The starting design is an antibody Fv set against a DUF3024 domain-containing protein from Desulfuromonas sp. Every structure and change in binding described here comes from computer prediction, with nothing measured at the bench.

Target sequence: MALPQLLHKRAERLLDEYCRTRVPSWLKEELRLEFTIESETATVFQERRRCQGSCEWFRFPLAQFRYSEELNQWSLHHYDEQQQWRLYLNVNPSLDLNKLIQAVDADPMGFFWG

Starting design: VH: EVQLQQSGAELVRPGASVKLSCTASGFTDTSNFIHWVKQRPEQGLEWIGRIFHDSGSTRYAPKFQDKATITADTSSNTAYLQLSSLTSEDTAVYYCTRVNSKPVDSPIYWGQGTTLTVSS VL: DIQMTQTTSSLSASLGDRVTISCRASQDVDKFLNWYQQKPDGTVKLLIYYSDILHSGVPSRFSGSGSGTDYSLTISNLEQEDIATYFCQQTDDDPFTFGGGTKLEIK

Predicted complex (target, then binder):
């Protein structure tokens, strides 16, 4: 575990709040948000239900936040059509993870939510 | 520029059916919801239902379950609202609205509205 | 169905005034609450979504607040272009219901 304990708990709290508050009741049967924190990387996924005879949940990358201990800041990455995580250039890296989460939510370029 | 262009005004007789259209342009993503909203003169707004463009899945307000049919044509970025068994209560302005697939988004973009008049 | 109530159907105010329009839901809508402006010509625009997030391009004199069942839209420094009818809408659960509207006039 590379993240300091305080940063890990803060990231977990912020991402849990984001994932739990962004899906209204009517959509919960079709969409859910999940996250993982592994090493110094937090990844958010959207999971969508698809029905072709039977119903299954499919996981799609949404956003990734990478912490740099050297720079003491988070950077935001988006998942491109080449299935690669790319640095998102429309927001500067920041120690304030919530600022980056809000950039994902605003998504002015459509890189996260389309 | 993002736009929703709706079809022109309709004058129809009771008992007929009508199909209204809403064409989207300037959007970069096809994963979206199109909603339809009814407004009668001097009255409030009523949500009719929505279609998820990607899957074609629809949901209707109970009041409109037997009145409205919402469809979409992905190739033309057009959604349709079909109203059947028209009565004077169907005389209204009908709006289409669009929301991206982001779950907190709301009808952000509104078409200009289509006036439907049902008259004998 | 979730009932949305705007108890004030008509409101008259002067240029430069600060006005607040209230909206109450019959149950908790978890901030899934929008505000729309409808101009006299029928044009509808989104002002506020998720209770308090200002939509891009909307003047900062508009603000939203609230949670649970009680929400409000505030317009500060009222301008002539603000003559319109204002609607709230919940988007937490189907059917997406609207408030009855509040018609704002400048006296």

The antibody's heavy and light chain residues carry the prefixes H: and L: and are numbered sequentially along each chain. Target residues have no prefix.

The Fv sits over the target's stretch from Arg22 to Leu27, where a short loop links helical segments. H:Phe33, H:Arg50 and L:Phe96 gather around Trp26, while L:Thr91 and L:Asp92 hydrogen-bond to Ser25 or Trp26. L:Phe32 covers Arg22, Val23 and Pro24, and CDR-H3 reaches toward Leu31, Arg48 and Trp113.

Problem 1. What happens with tyrosine in place of H:Arg50, in CDR-H2?

Solution. Predicted binding is weaker, and the substitution is dropped. The arginine lies against Trp26, whereas the tyrosine variant cannot be placed reliably on the target. A flexible, positively charged side chain may suit the face of the indole better than a rigid ring does.

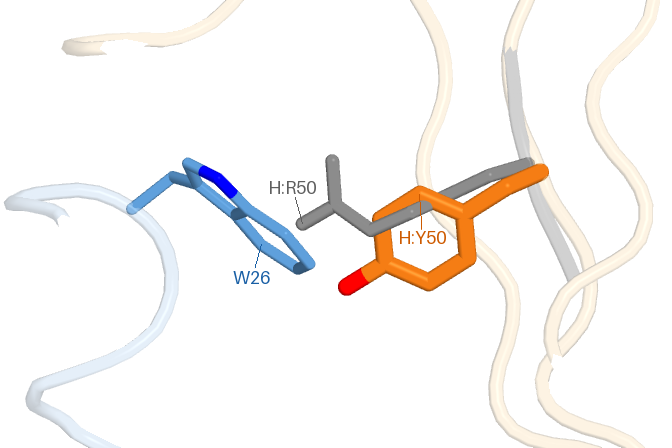
Tyrosine in place of H:Arg50 near Trp26, overlaid on the earlier pose, with the old side chain gray, the new one orange and the target's residues blue. In every panel, a dashed line is a polar contact in that particular model; only those that persist from model to model count as bonds in the text.

Problem 2. How does CDR-L3 take proline in place of L:Asp93 together with tyrosine in place of L:Phe96?

Solution. The pair comes out behind in the prediction and is set aside. The original residues touch Ser25 and Trp26 respectively, and the variant has no dependable binding position. Proline restricts the backbone and tyrosine adds a hydroxyl, but this trial cannot separate their effects.

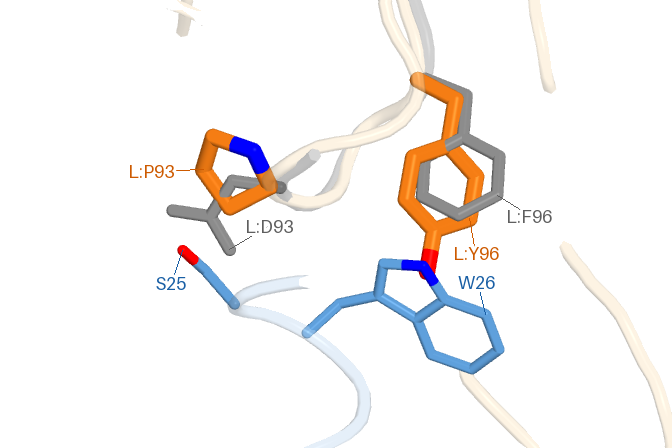
Proline at L:93 and tyrosine at L:96, overlaid on the earlier pose beside Ser25 and Trp26.

Problem 3. What follows from histidine in place of H:Asp29 and isoleucine in place of H:Phe33, both in CDR-H1?

Solution. Predicted binding is essentially unchanged, so neither is kept. Position 29 loses a faint contact with Trp113. Where the phenylalanine meets Trp26 and Leu27, isoleucine only brushes Leu27. H:Phe52 now meets both, along with Glu30, which may offset this and some contacts lost by the light chain.

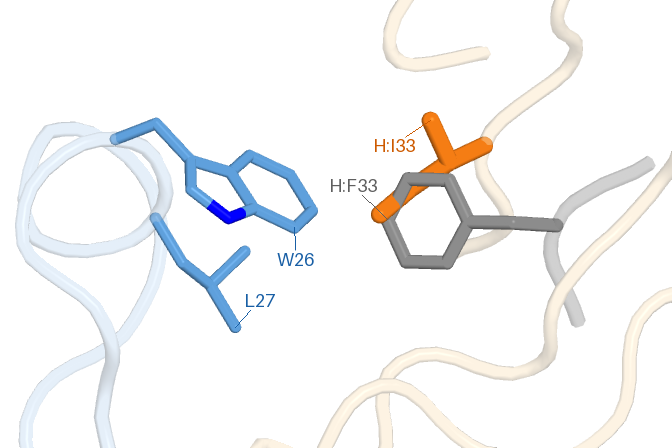
Isoleucine in place of H:Phe33, with Trp26 and Leu27.

Problem 4. What does tyrosine in place of L:Phe96 do alone?

Solution. It gives a poorer predicted binder, again with an uncertain placement, and the phenylalanine stays. One added hydroxyl is thus enough to hurt, perhaps because it is crowded or lacks a partner beside Trp26. The proline of trial 2 need not have been responsible for that loss.

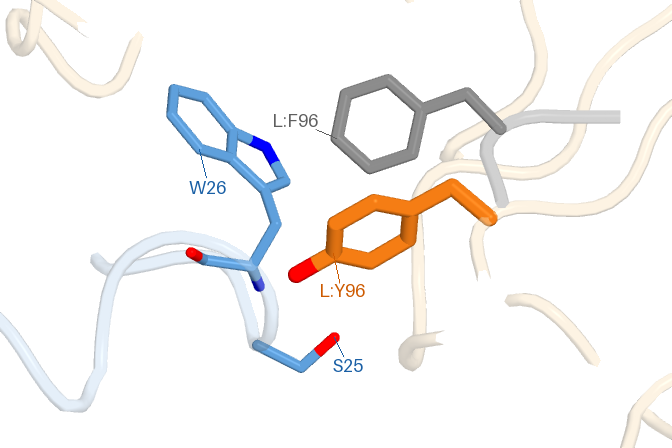
Tyrosine in place of L:Phe96, with Ser25 and Trp26.

Problem 5. What if tyrosine in place of H:Arg50 is combined with tyrosine in place of H:Val104, in CDR-H3?

Solution. Predicted binding is reduced, and both are discarded. The valine grazes Arg22 and Asp105, but the variant's position is too uncertain to read new contacts. Since tyrosine at H:50 is unfavorable alone, little can be inferred about H:104.

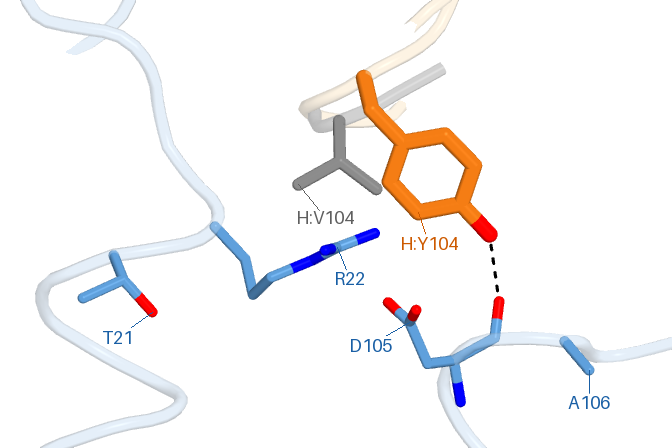
Tyrosine in place of H:Val104, with Thr21, Arg22, Asp105 and Ala106.

Problem 6. How does the design fare with valine in place of L:Asp94, in CDR-L3?

Solution. It is predicted to bind more weakly, so the starting design stands. The aspartate has only a marginal contact with Trp26, yet without it no reliable complex emerges. The contacts do not explain this, though the aspartate might help shape its loop.

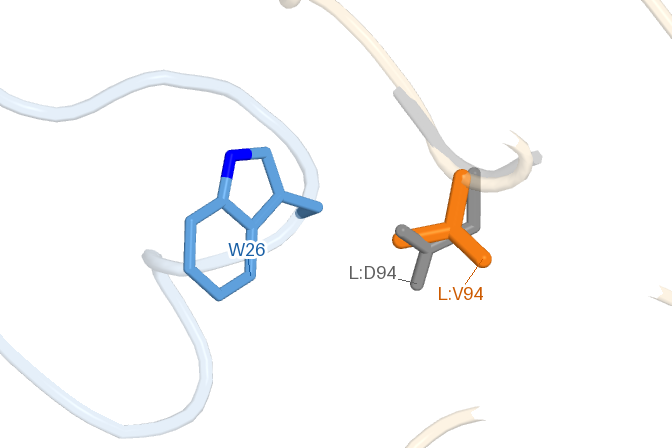
Valine in place of L:Asp94, overlaid on the earlier pose near Trp26.

Problem 7. What comes of threonine in place of H:Pro103, in CDR-H3, with tyrosine in place of L:Asp30, in CDR-L1?

Solution. Predicted binding is far stronger, and this becomes the best design so far. The tyrosine rests against helical Thr21, where the aspartate had no lasting contact. The threonine gives up the proline's contacts with Arg22, Val23, Leu31 and Trp113, and the Fv settles into a different position.

H:Val104 now meets Pro24, and H:Asp105 forms a salt bridge with Arg22. H:Lys102 leaves Trp113, and its backbone takes over from H:Ser101 in hydrogen-bonding to Arg48, on a target strand. A freer CDR-H3 and a new aromatic contact could both contribute, so neither substitution gets sole credit.

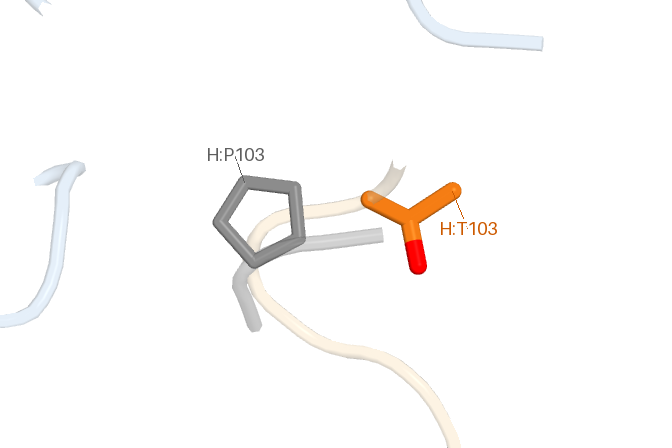
Threonine in place of H:Pro103, with the old binder overlaid on the new pose and no target residue near enough to draw.

Problem 8. What is the effect of lysine in place of L:Tyr50, in CDR-L2?

Solution. The prediction shows about the same binding, and the tyrosine is retained. Its ring lies against Arg22, whereas lysine puts a positive charge near that arginine. H:Asp105 also comes close to the target's own Asp105. Both pairings look repulsive, so the contacts leave the even result unexplained.

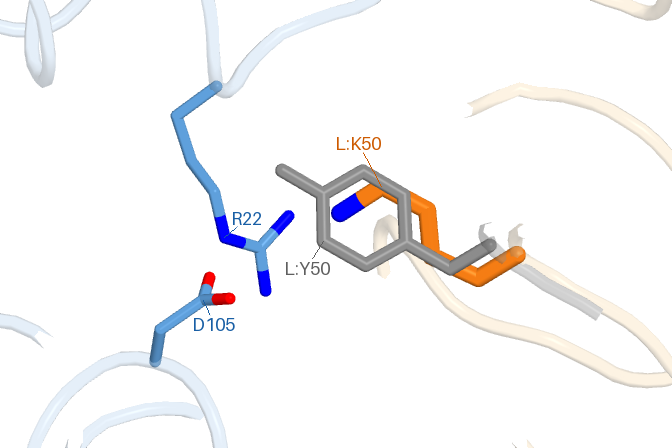
Lysine in place of L:Tyr50, with Arg22 and Asp105.

Problem 9. How does glutamate in place of L:Asp92, in CDR-L3, compare?

Solution. It is predicted to bind more tightly and is carried forward. Both acids pair their backbone with those of Ser25 and Trp26 and make the same further hydrogen bonds to Ser25. H:Val104 actually loses touch with Pro24. The longer side chain may bond more comfortably, but no new contact accounts for the gain.

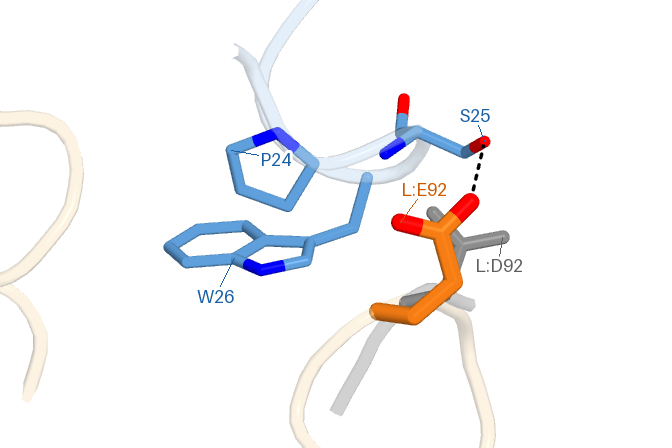
Glutamate in place of L:Asp92, with Pro24, Ser25 and Trp26.

Problem 10. What happens with valine in place of H:Lys102, in CDR-H3?

Solution. Predicted binding is improved, and the valine joins the best design so far. The hydrogen bond to Arg48 survives because it uses the binder's backbone. Removing a positive charge near that arginine may help, as may valine's preference for an extended backbone.

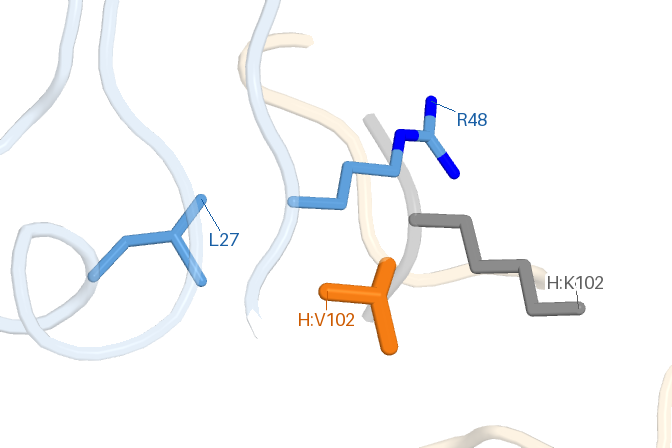
Valine in place of H:Lys102, with Leu27 and Arg48.

Problem 11. What about leucine in place of H:Val104, further along that loop?

Solution. Predicted binding holds about level, and valine stays. In this comparison valine touches Val23, Pro24 and Trp113, and leucine extends that reach to Leu27 and Leu31. The hydrophobic patch apparently accepts either, and touching more of it brings no clear benefit.

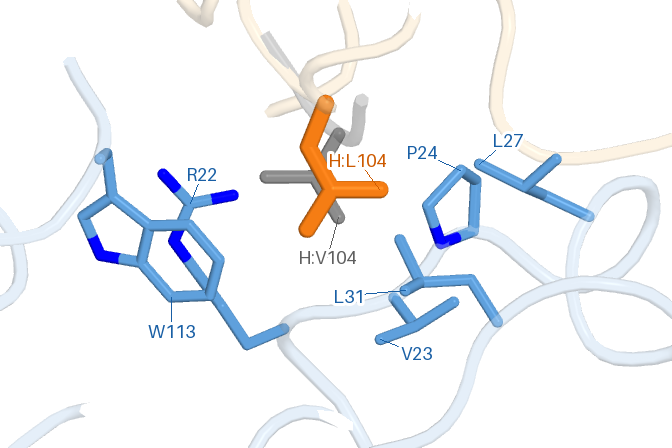
Leucine in place of H:Val104, with Arg22, Val23, Pro24, Leu27, Leu31 and Trp113.

Problem 12. What results from leucine in place of H:Phe33 and proline in place of H:Arg50, in the first two heavy chain CDRs?

Solution. The variant falls far behind in the prediction and is rejected. Leucine still meets Trp26, but proline does not, and the Fv moves on the target. Losing the arginine is a plausible cause, given trial 1, although the leucine may share responsibility.

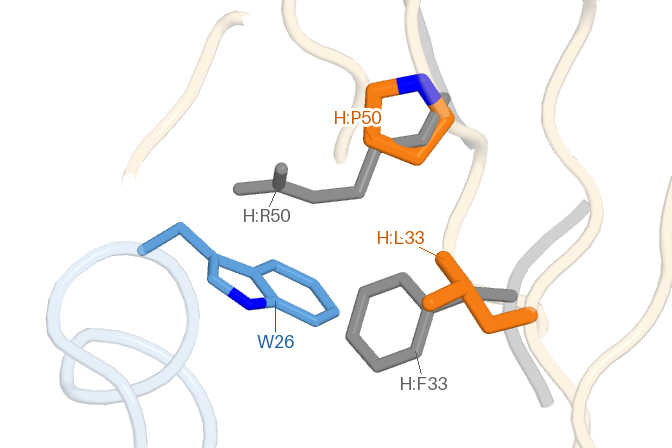
Leucine at H:33 and proline at H:50 near Trp26, with the old binder overlaid on the new pose.

Problem 13. How do lysine in place of L:Ile53, in CDR-L2, and glutamine in place of L:Glu92 fare together?

Solution. They make a better predicted binder, and both are kept. Glutamine preserves the backbone pairing with Ser25 and Trp26 and a hydrogen bond to Ser25, while losing the additional bond to that serine's backbone. The lysine approaches the positively charged Arg22, where isoleucine made no regular contact. Neither change obviously explains the gain, but position 92 appears not to need a negative charge.

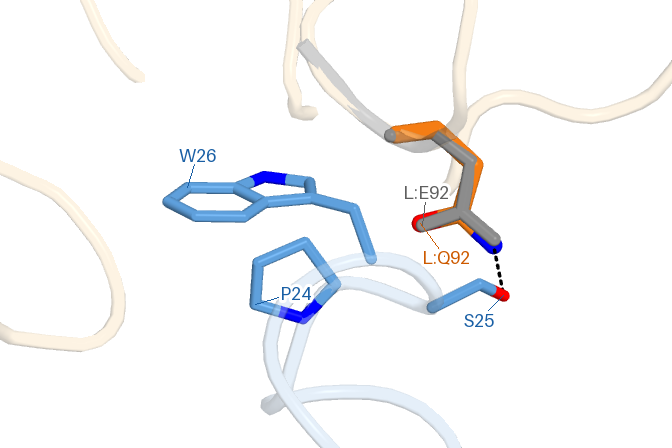
Glutamine in place of L:Glu92, with Pro24, Ser25 and Trp26.

Problem 14. What follows from asparagine in place of H:Arg50 and threonine in place of L:Tyr30?

Solution. Predicted binding is much weaker, so both are dropped. The shorter side chains scarcely reach their respective partners, Trp26 and Thr21. L:Gln92 also loses its backbone bond with Trp26, and new contacts with Ser25 and Glu30 apparently do not compensate. Reach probably matters, but the loss cannot be divided between the two sites.

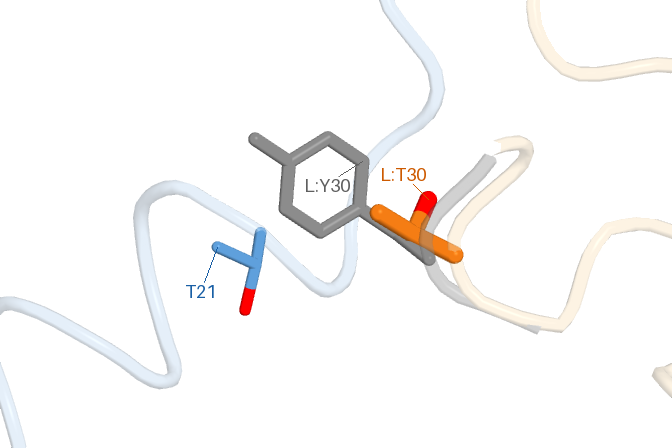
Threonine in place of L:Tyr30, with Thr21.

Problem 15. What if isoleucine returns in place of L:Lys53, with methionine in place of L:Thr91, in CDR-L3?

Solution. This variant is predicted to bind more weakly and is not adopted. The positive charge near Arg22 is gone and methionine keeps the backbone hydrogen bond to Trp26, but H:Arg50 loses contact with that tryptophan. The longer methionine may disturb the pocket, or the lysine may help in a way its contacts do not reveal.

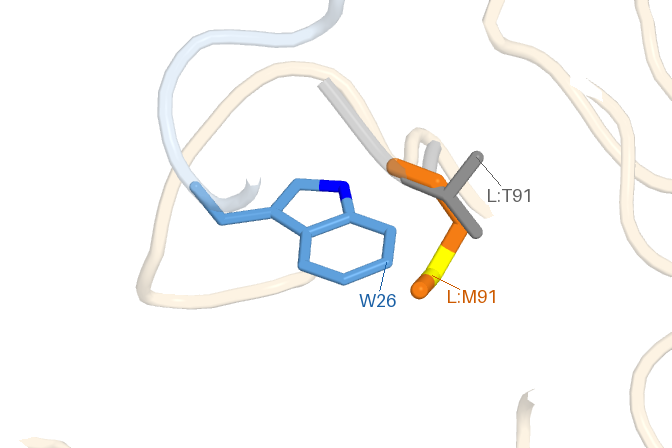
Methionine in place of L:Thr91, with Trp26.

Problem 16. What does isoleucine in place of L:Phe32 do in CDR-L1?

Solution. Predicted binding is reduced, and the phenylalanine remains. Its ring spans Arg22, Val23 and Pro24, while isoleucine reaches only Pro24, and L:Gln92 loses its backbone bond with Trp26. Contacts appear elsewhere, including a hydrogen bond from L:Lys53 to the backbone of Ala106, but they seem a poor exchange for a broad, flat side chain over this loop.

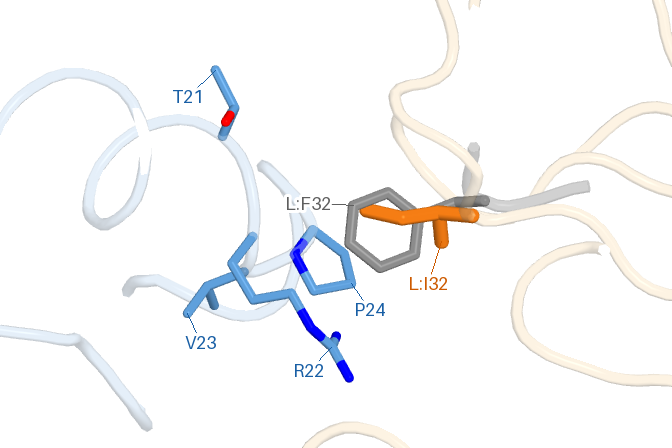
Isoleucine in place of L:Phe32, with Thr21, Arg22, Val23 and Pro24.

Problem 17. How does the design respond to lysine in place of H:Phe33 and glutamate in place of L:Tyr30?

Solution. It is a much poorer predicted binder, and neither is kept. The new residues still touch Trp26 and Thr21 respectively, and the lysine adds a salt bridge with Glu30. However, H:Arg50 leaves Trp26 for a salt bridge with Glu29, and H:Val104 lets go of Val23 and Pro24. The new charge pairs seem to come at the expense of more useful central packing.

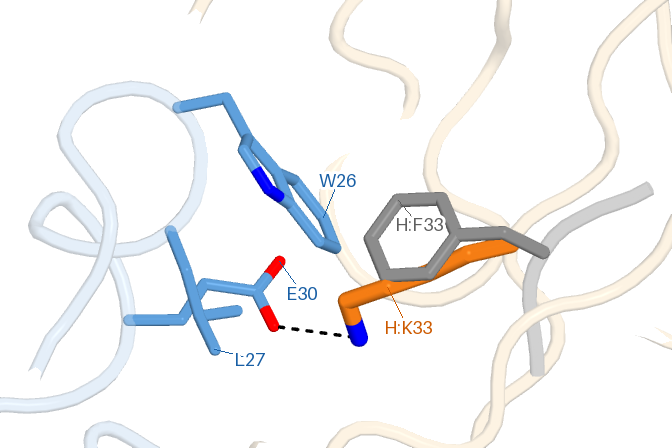
Lysine in place of H:Phe33, with Trp26, Leu27 and Glu30.

The best design overall is the one from trial 13, carrying H:Val102, H:Thr103, L:Tyr30, L:Lys53 and L:Gln92. It is predicted to bind far more tightly than the start, with a confidently modelled interface.

Final design: VH: EVQLQQSGAELVRPGASVKLSCTASGFTDTSNFIHWVKQRPEQGLEWIGRIFHDSGSTRYAPKFQDKATITADTSSNTAYLQLSSLTSEDTAVYYCTRVNSVTVDSPIYWGQGTTLTVSS VL: DIQMTQTTSSLSASLGDRVTISCRASQDVYKFLNWYQQKPDGTVKLLIYYSDKLHSGVPSRFSGSGSGTDYSLTISNLEQEDIATYFCQQTQDDPFTFGGGTKLEIK

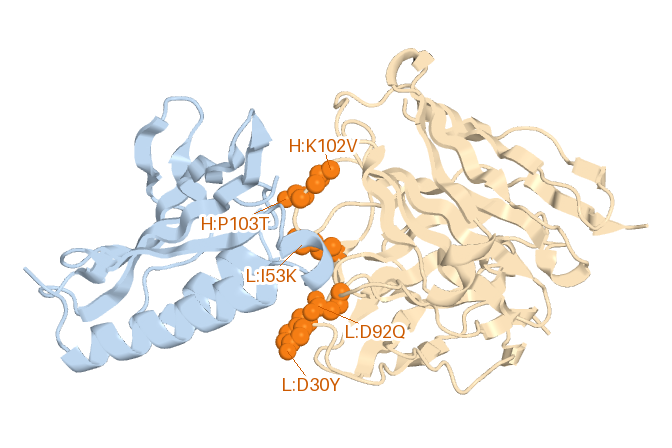
The whole final complex, with the target pale blue, the binder pale orange and side chains that differ from the start as orange spheres.

For this target, the predictions favor a binder that encloses Trp26, with a long arginine at H:50, a hydroxyl-free phenylalanine at L:96 and a hydrophobic residue at H:33. Next to these, L:91 and L:92 should keep their backbone hydrogen bonds to the Ser25 and Trp26 segment, with glutamate or glutamine preferred at L:92.

The stretch from Thr21 to Pro24 is best served by aromatic rings: phenylalanine at L:32 and, on evidence from paired substitutions only, tyrosine at L:30. In CDR-H3, the favored arrangement has an uncharged valine at H:102 bonding to Arg48 through its backbone, valine or leucine at H:104 on the hydrophobic patch by Trp113, and H:Asp105 paired with Arg22. It arises with threonine at H:103. L:Lys31 and L:Tyr50 also engage the target's Asp105, although the tyrosine appears replaceable.

The predictions argue against replacing H:Arg50, adding a hydroxyl at L:96, putting valine at L:94, shrinking L:Phe32, or trading contacts at Trp26 and the neighboring loop for salt bridges with Glu29 and Glu30.